# Substitutions in a nanobody directed at a bacterial cupin

The target was a bacterial cupin type-2 domain-containing protein: MIVRNIKDKEVLETTYLAHGGAVAQMVLDRRILKEIGFLATARLEPGRRIEPHIDPMEEIYFIMSGEGEMSVDKETRRVMPGDAIWIPTGSSHGLANTGNEDCVILVIASPAW

The starting binder was a nanobody (VHH): EVQLVESGGGLVQPGRSLTLSCAASGFTFSDYIMGWYRQAPGKQRELVAAIKDERINYADSVKGRFTISRDNAKNSIYLQMNSLRPEDTALYYCARLSLPFYDGESVWGQGTQVTVSS

Predicted starting complex, target first:
Amino acid sequence: MIVRNIKDKEVLETTYLAHGGAVAQMVLDRRILKEIGFLATARLEPGRRIEPHIDPMEEIYFIMSGEGEMSVDKETRRVMPGDAIWIPTGSSHGLANTGNEDCVILVIASPAW
Amino acid sequence: EVQLVESGGGLVQPGRSLTLSCAASGFTFSDYIMGWYRQAPGKQRELVAAIKDERINYADSVKGRFTISRDNAKNSIYLQMNSLRPEDTALYYCARLSLPFYDGESVWGQGTQVTVSS
């Protein structure tokens, strides 16, 4: 059994700027995972965005807190805490923080590359 | 400078086959996920296939018909397209793909046109 907390050194050292706007961290990734690619957190300050992009992965964004505007391909929708967004492999996707508080999400993606 | 040059596109009849090639330069080829994307007129760009080492991922619409392959010695990827259908008509792009934990953006070629019609 391997446990990672978002405050662990192994997680904090993975901090990076994702797609121009989100501060992201790998909570579990390919250093451990075999089939699932990663479980990450991402935080968007107000007015920041994850720019639209395409990954070779199927993804889930789960909204932990805050709000935003999610795009998947040509579809756009407001999202709120508790929403889970399915992103098919190869779909263009982005998320804008249109609110006044941080937008915090979990990101799950597969496969492990 | 990173360069991706696609070739092998053309006009073909439904049910026929075509092979696309992409020659890459300017980076350590074996370290990256390489892929094929396509864009039909009026549609979003979509993933067709991606490859790194032994791992391959296909879009559902092409599974069993298309095969991606990779030759690290020639810095090239290929797409064998069998049983072509009119809906496969698109501009096909070679790509060097980035993942969330890389700083860089994906790099795209200029594309090669595939047209499937009678």
């Amino acid at each position: 059994m391997i446990v990672r907390n978002i405050k662990d050194k192994e997680v904090l050292e993975t901090t990076y700027l994702a797609h121009g706007g989100a501060v992201a961290q790998m909570v579990l990734d390919r250093r451990i995972l075999k089939e699932i690619g990663f479980l990450a957190t991402a935080r968007l300050e107000p007015g920041r965005r994850i720019e639209p992009h395409i990954d070779p992965m199927e993804e889930i964004y789960f909204i932990m807190s805050g709000e935003g505007e999610m795009s998947v391909d040509k579809e756009t929708r407001r999202v709120m805490p508790g929403d889970a967004i399915w992103i098919p492999t190869g779909s263009s996707h982005g998320l804008a923080n249109t609110g006044n508080e941080d937008c915090v999400i979990l990101v799950i993606a597969s496969p492990a590359w | 400078e990173v360069q991706l040059v696609e070739s092998g596109g053309g006009l073909v009849q439904p049910g026929r086959s075509l092979t696309l090639s992409c020659a890459a330069s300017g980076f350590t080829f074996s370290d990256y996920i390489m892929g094929w994307y396509r864009q039909a007129p009026g549609k979003q760009r979509e993933l067709v296939a991606a490859i790194k080492d032994e791992r391959i991922n296909y879009a559902d619409s092409v599974k069993g018909r298309f095969t991606i392959s990779r030759d690290n010695a020639k810095n090239s990827i290929y797409l064998q397209m069998n049983s072509l259908r009119p809906e496969d008509t698109a501009l096909y792009y070679c790509a060097r793909l980035s993942l969330p934990f890389y700083d860089g953006e994906s790099v795209w070629g200029q594309g090669t046109q595939v047209t499937v019609s009678s």

All structures and binding outcomes described here were computed, not measured. Residues are numbered sequentially along each chain, without an antibody numbering scheme.

In the starting model, target Trp113 was surrounded by binder Ile33 of CDR1, Ala50, Lys52, Arg55 and Asn57 of CDR2, and Leu99 of CDR3. Binder Arg55 also formed a salt bridge with target Glu35, while binder Leu47, Leu97 and Leu99 met target Pro56. Binder Pro100 and Phe101 reached a hydrophobic patch on the target's strands, made of Tyr16, Met26 and Phe38. Each variant was compared with its parent sequence, the best design at that point.

## Ile33Leu/Leu99Val/Phe101Gly/Tyr102Met

These substitutions seemed to enhance predicted affinity. In CDR1, Leu33 retained the contact with target Trp113 and added Pro56, while the shorter Val99 in CDR3 kept both. Binder Gly101 only grazed target Met26, where the phenylalanine had rested, but binder Met102 reached target Arg30, whereas the tyrosine had lacked a steady partner. Glycine may have let the loop settle differently, although no substitution could be credited alone. All four were carried forward.

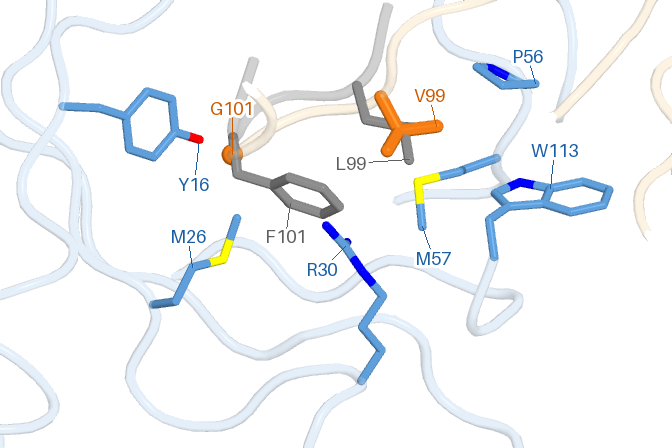
Leu99Val and Phe101Gly, with old side chains in gray, new ones in orange and target residues, including Met26, Pro56 and Trp113, in blue. Each close-up shows one of several predicted models, with close polar atoms joined by dashes; the description keeps to bonds found in a majority of the models.

## Ala50Met/Ile51Met/Arg55Gly/Asn57Leu

This CDR2 variant was predicted to bind worse than the parent sequence. It could not be placed reliably on the target, so its contacts were unknown. Binder Arg55 had paired with target Glu35 and hydrogen-bonded to the backbone of Lys34 and Ala112, a role glycine could hardly fill. Methionine at position 50 may also have crowded target Trp113.

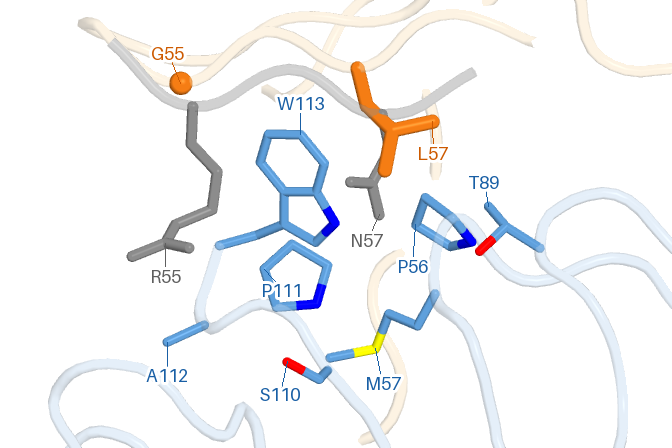
Arg55Gly and Asn57Leu near target Pro56, Pro111, Ala112 and Trp113.

## Leu33Glu/Ile51Lys/Lys52Leu/Ala59Thr

Consider next these four substitutions, which greatly worsened modelled binding. No dependable arrangement of the complex emerged. In the parent sequence, Leu33 and Lys52 had both lain against target Trp113, while binder Ile51 and Ala59 had made little or no contact. A carboxylate beside the indole and the loss of the lysine's hydrogen bond to the Trp113 backbone were plausible but inseparable causes.

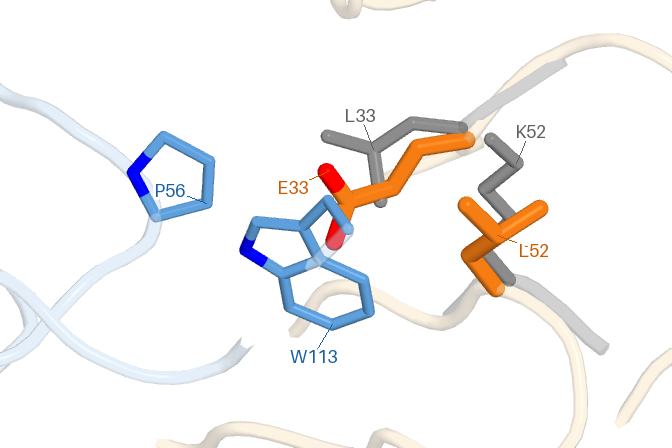
Leu33Glu and Lys52Leu laid onto the earlier design's pose, with target Pro56 and Trp113.

## Asp103Ile

The computed effect of Asp103Ile was roughly neutral. Neither side chain at this CDR3 position touched the target consistently, which may explain why exchanging a charge for a hydrocarbon mattered so little. The parent sequence was retained.

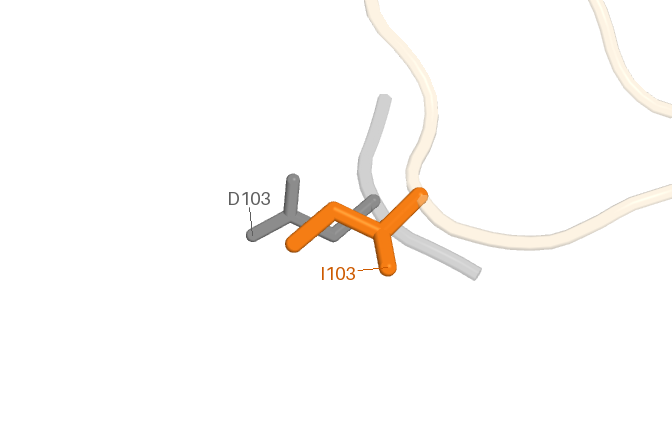
Asp103Ile, with no target residue close enough to be drawn.

## Leu33Arg

Following Leu33Arg, the target was expected to be bound far more weakly than by the parent sequence. The leucine had rested against target Pro56 and Trp113, whereas the variant's position was uncertain. Those largely nonpolar rings probably offered too little room or compensation for a long, charged side chain.

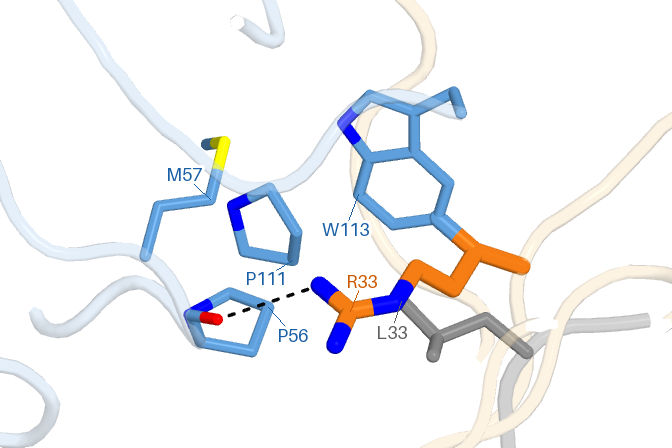
Leu33Arg near target Pro56, Met57, Pro111 and Trp113.

## Asn57Ile

Variant Asn57Ile gave a predicted gain in affinity. The CDR2 asparagine had touched target Pro111 and Trp113; isoleucine kept Trp113 and met Pro56 instead, although binder Leu33 lost its own contact with that proline. A branched hydrocarbon plausibly suited these rings better than an amide, which is costly to withdraw from water. Ile57 was carried forward.

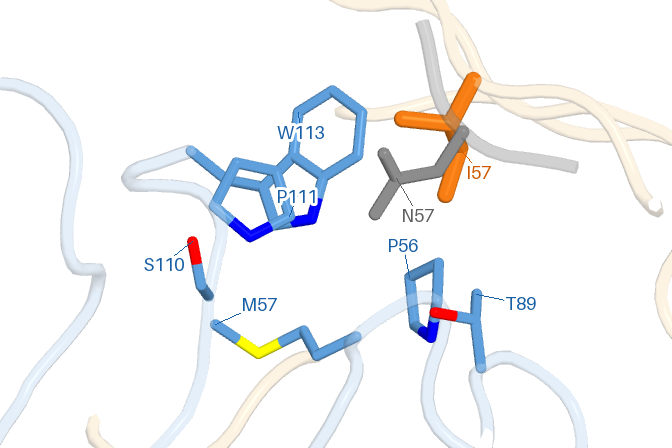
Asn57Ile with target Pro56, Pro111 and Trp113.

## Leu97Trp

Leu97Trp seemed to leave predicted affinity intact. Where the CDR3 leucine had only brushed target Pro56, tryptophan lay against Asp55, Pro56 and Met57 and hydrogen-bonded to Asp55. However, binder Arg55 lost its hydrogen bonds to the target backbone, and binder Val99 left target Pro56. Gains and losses may have cancelled, and Leu97 was kept.

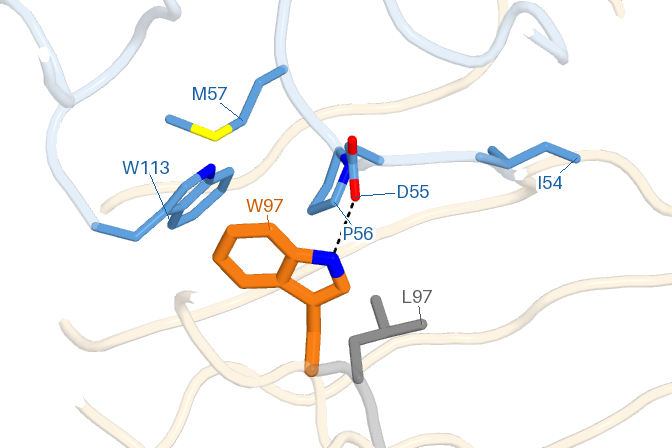
Leu97Trp beside target Asp55, Pro56 and Met57.

## Ala50Phe

The Ala50Phe variant bound less well in the model. The small CDR2 alanine had touched target Trp113, but phenylalanine met Pro56 instead. Framework Tyr37 gained a hydrogen bond to the backbone of target Ile54, while binder Arg55 lost those to the target backbone. The ring probably disturbed the close fit around Trp113.

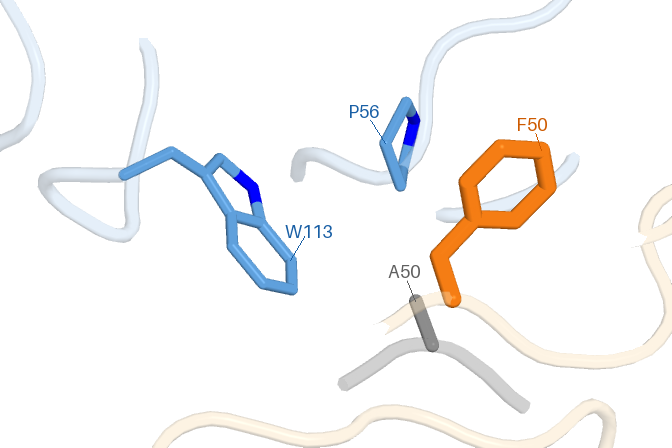
Ala50Phe with target Pro56 and Trp113.

## Arg55Trp

Consider Arg55Trp, which sharply weakened predicted binding. The complex could no longer be modelled with confidence. Arginine had combined contact with target Pro111 and Trp113, hydrogen bonds to the target backbone and a salt bridge to Glu35. A neutral indole offers surface but cannot pair with a carboxylate in the same way, suggesting that the polar interactions mattered.

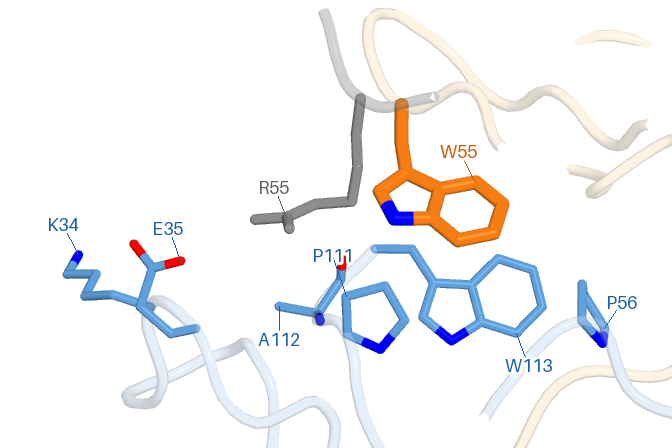
Arg55Trp near target Lys34, Glu35, Ala112 and Trp113.

## Lys52Arg/Arg55Thr/Val99Leu/Pro100Leu

The computed effect of this combination was an impairment. Binder Arg52 reproduced the lysine's contacts, and CDR3 extended its reach: Leu99 added target Met57 and Trp113, while Leu100 met target Tyr16, Met26 and Phe38. Binder Thr55, however, kept only the contact with target Trp113. Losing the arginine's salt bridge and hydrogen bonds may have outweighed the added packing.

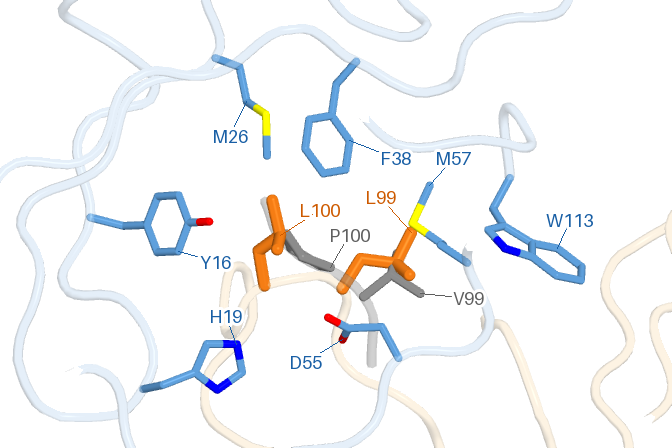
Pro100Leu and Val99Leu with target Tyr16, Met26, Phe38, Met57 and Trp113.

## Lys52Tyr

Following Lys52Tyr, weaker binding was expected than with the parent sequence. Tyrosine still touched target Trp113 and removed a positive charge from near target Arg30, but the hydrogen bond to the Trp113 backbone disappeared. Binder Arg55 also lost its bond to the backbone of target Lys34. The lysine's hydrogen bonding was apparently worth more than relief of the repulsion.

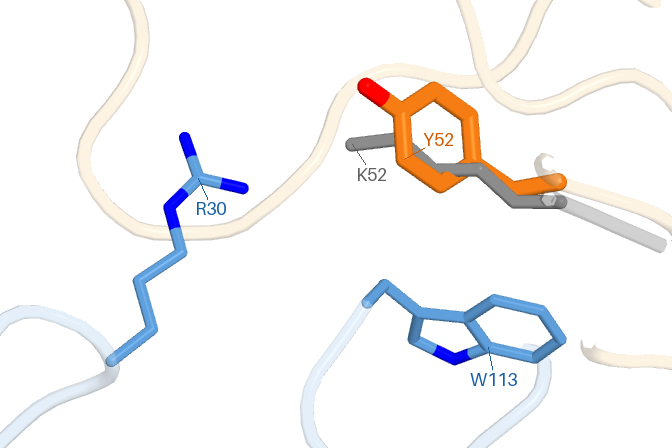
Lys52Tyr beside target Arg30 and Trp113.

## Pro100Ile

Variant Pro100Ile gave a large predicted gain in affinity. The CDR3 proline had contacted target Phe38 and Asp55; isoleucine kept Phe38 and reached Met26 and Arg30. Elsewhere, binder Met102 met target Arg30, binder Ala50 met target Pro56, and framework Tyr37 hydrogen-bonded to the backbone of target Ile54. Isoleucine probably covered the hydrophobic patch more fully, and release from proline's backbone constraint may have helped. This variant became the parent sequence.

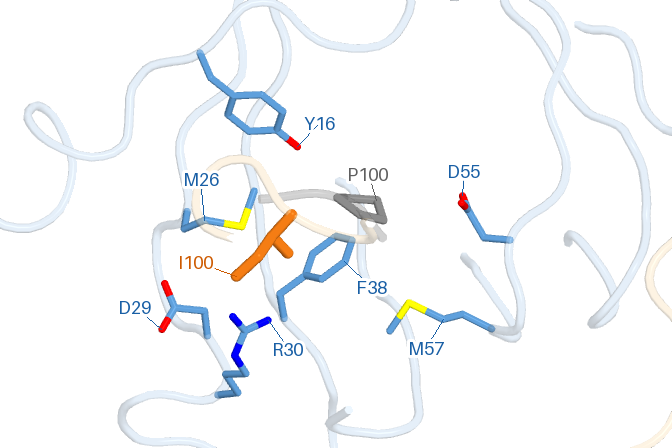
Pro100Ile with target Met26, Arg30, Phe38 and Asp55.

## Leu33Phe

Leu33Phe seemed to diminish predicted affinity severely. The leucine had lain against target Trp113, and no trustworthy placement was found for the variant. Since phenylalanine is also nonpolar, position 33 appeared to select for size and shape as well as hydrophobicity.

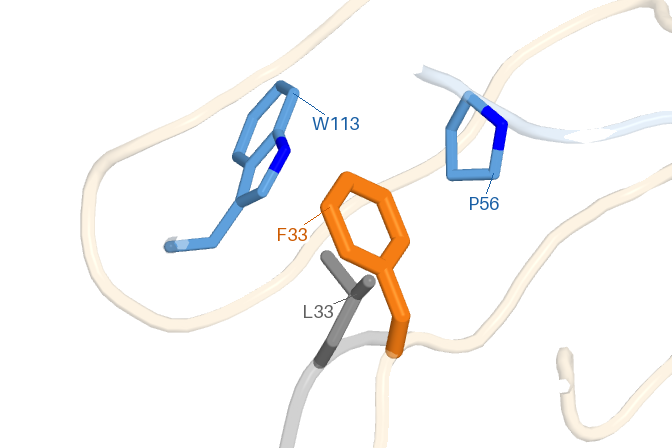
Leu33Phe near target Pro56 and Trp113.

## Phe29Val/Leu97Glu/Ile100Arg/Glu105Lys

This variant was predicted to bind the target worse. Binder positions 29 and 105 had no steady contacts before or after, and Glu97 set a charge against target Pro56. Binder Arg100 engaged target Tyr16 and Met26 but gave up Phe38 and Arg30. Charges on nonpolar surfaces may have cost more than new hydrogen bonds to target Tyr16 and His19 returned, though no substitution was isolated.

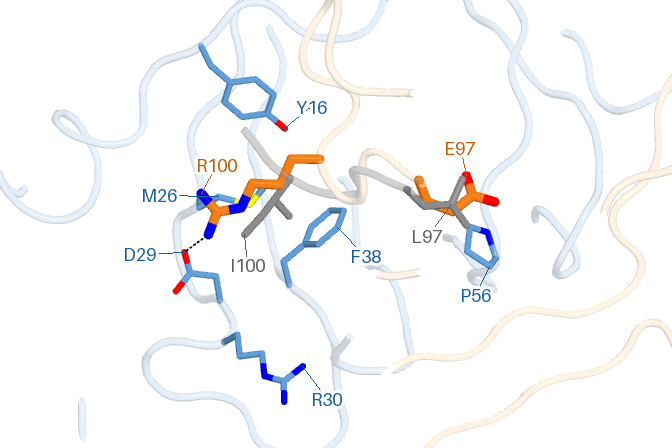
Ile100Arg and Leu97Glu with target Tyr16, Met26, Phe38 and Pro56.

## Gly101Ala

Consider Gly101Ala, which worsened modelled binding. Alanine made fuller contact with target Tyr16, which glycine had only skimmed, but binder Met102 lost target Arg30. Even a methyl group may have shifted CDR3 or restricted a backbone conformation open to glycine.

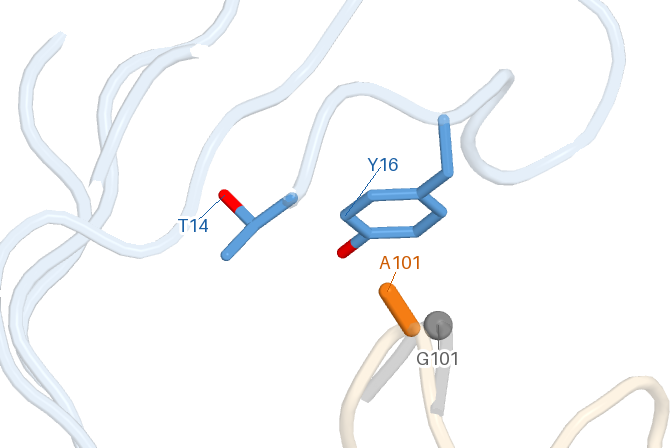
Gly101Ala beside target Thr14 and Tyr16.

## Ala50Ile/Ser98Asp/Ile100Lys/Gly101Val

The computed effect of these substitutions was a severe impairment, and the binding geometry was left unresolved. They enlarged the small binder residues 50 and 101, put an acid where Ser98 had grazed target Asp55, and introduced a charge where Ile100 had met target Met26 and Phe38. Any of these could have contributed, and none was retained.

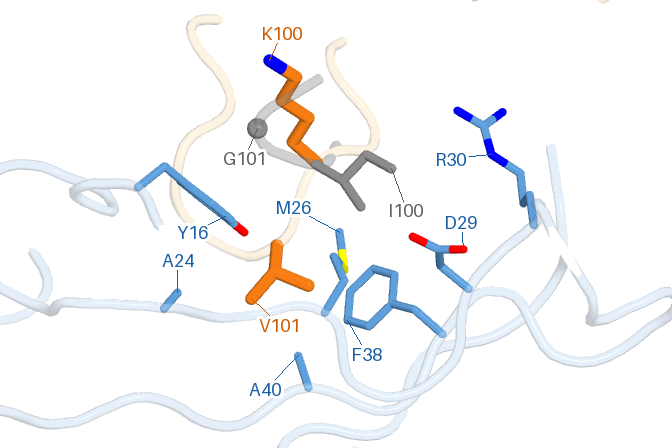
Ile100Lys and Gly101Val near target Tyr16, Met26, Arg30 and Phe38.

## The final design and the target's preferences

The best design carried Ile33Leu/Asn57Ile/Leu99Val/Pro100Ile/Phe101Gly/Tyr102Met: EVQLVESGGGLVQPGRSLTLSCAASGFTFSDYLMGWYRQAPGKQRELVAAIKDERIIYADSVKGRFTISRDNAKNSIYLQMNSLRPEDTALYYCARLSVIGMDGESVWGQGTQVTVSS

It was predicted to bind far better than the starting nanobody, and its interface was modelled with moderate confidence.

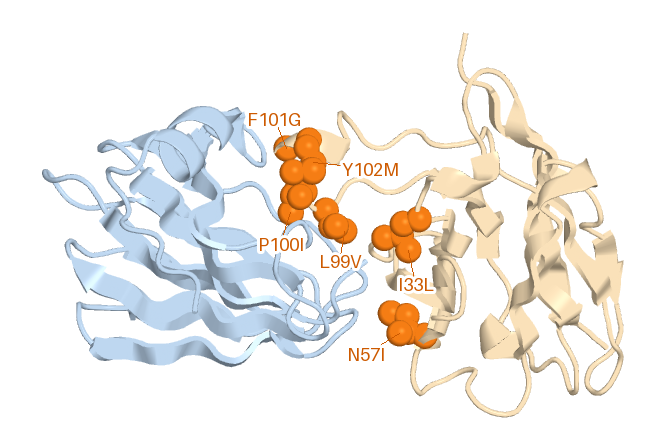
The final complex, with the target in pale blue, the binder in pale orange and side chains that differ from the start as orange spheres.

The predictions favored a close, largely nonpolar fit around target Pro56 and Trp113, supplied by a medium aliphatic residue at binder position 33, a small alanine at 50 and isoleucine at 57, with support from Leu47, Leu97 and Val99. Beside this cluster, they favored binder Arg55, paired with target Glu35, and binder Lys52, hydrogen-bonded to the backbone of target Trp113. Over target Met26, Arg30 and Phe38, they favored isoleucine at binder position 100 followed by glycine at 101. Binder Met102 and Asp103 also met target Arg30 in the final model, although the aspartate had been replaceable in an earlier parent sequence.

The predictions disfavored charge or an aromatic ring at binder position 33, added bulk at 50 or 101, tyrosine at 52 and replacement of Arg55. Charge at position 100 also fared poorly, though it was tested only in combinations. Extra contacts brought no predicted benefit in the variants that gave up Arg55's polar interactions along the way.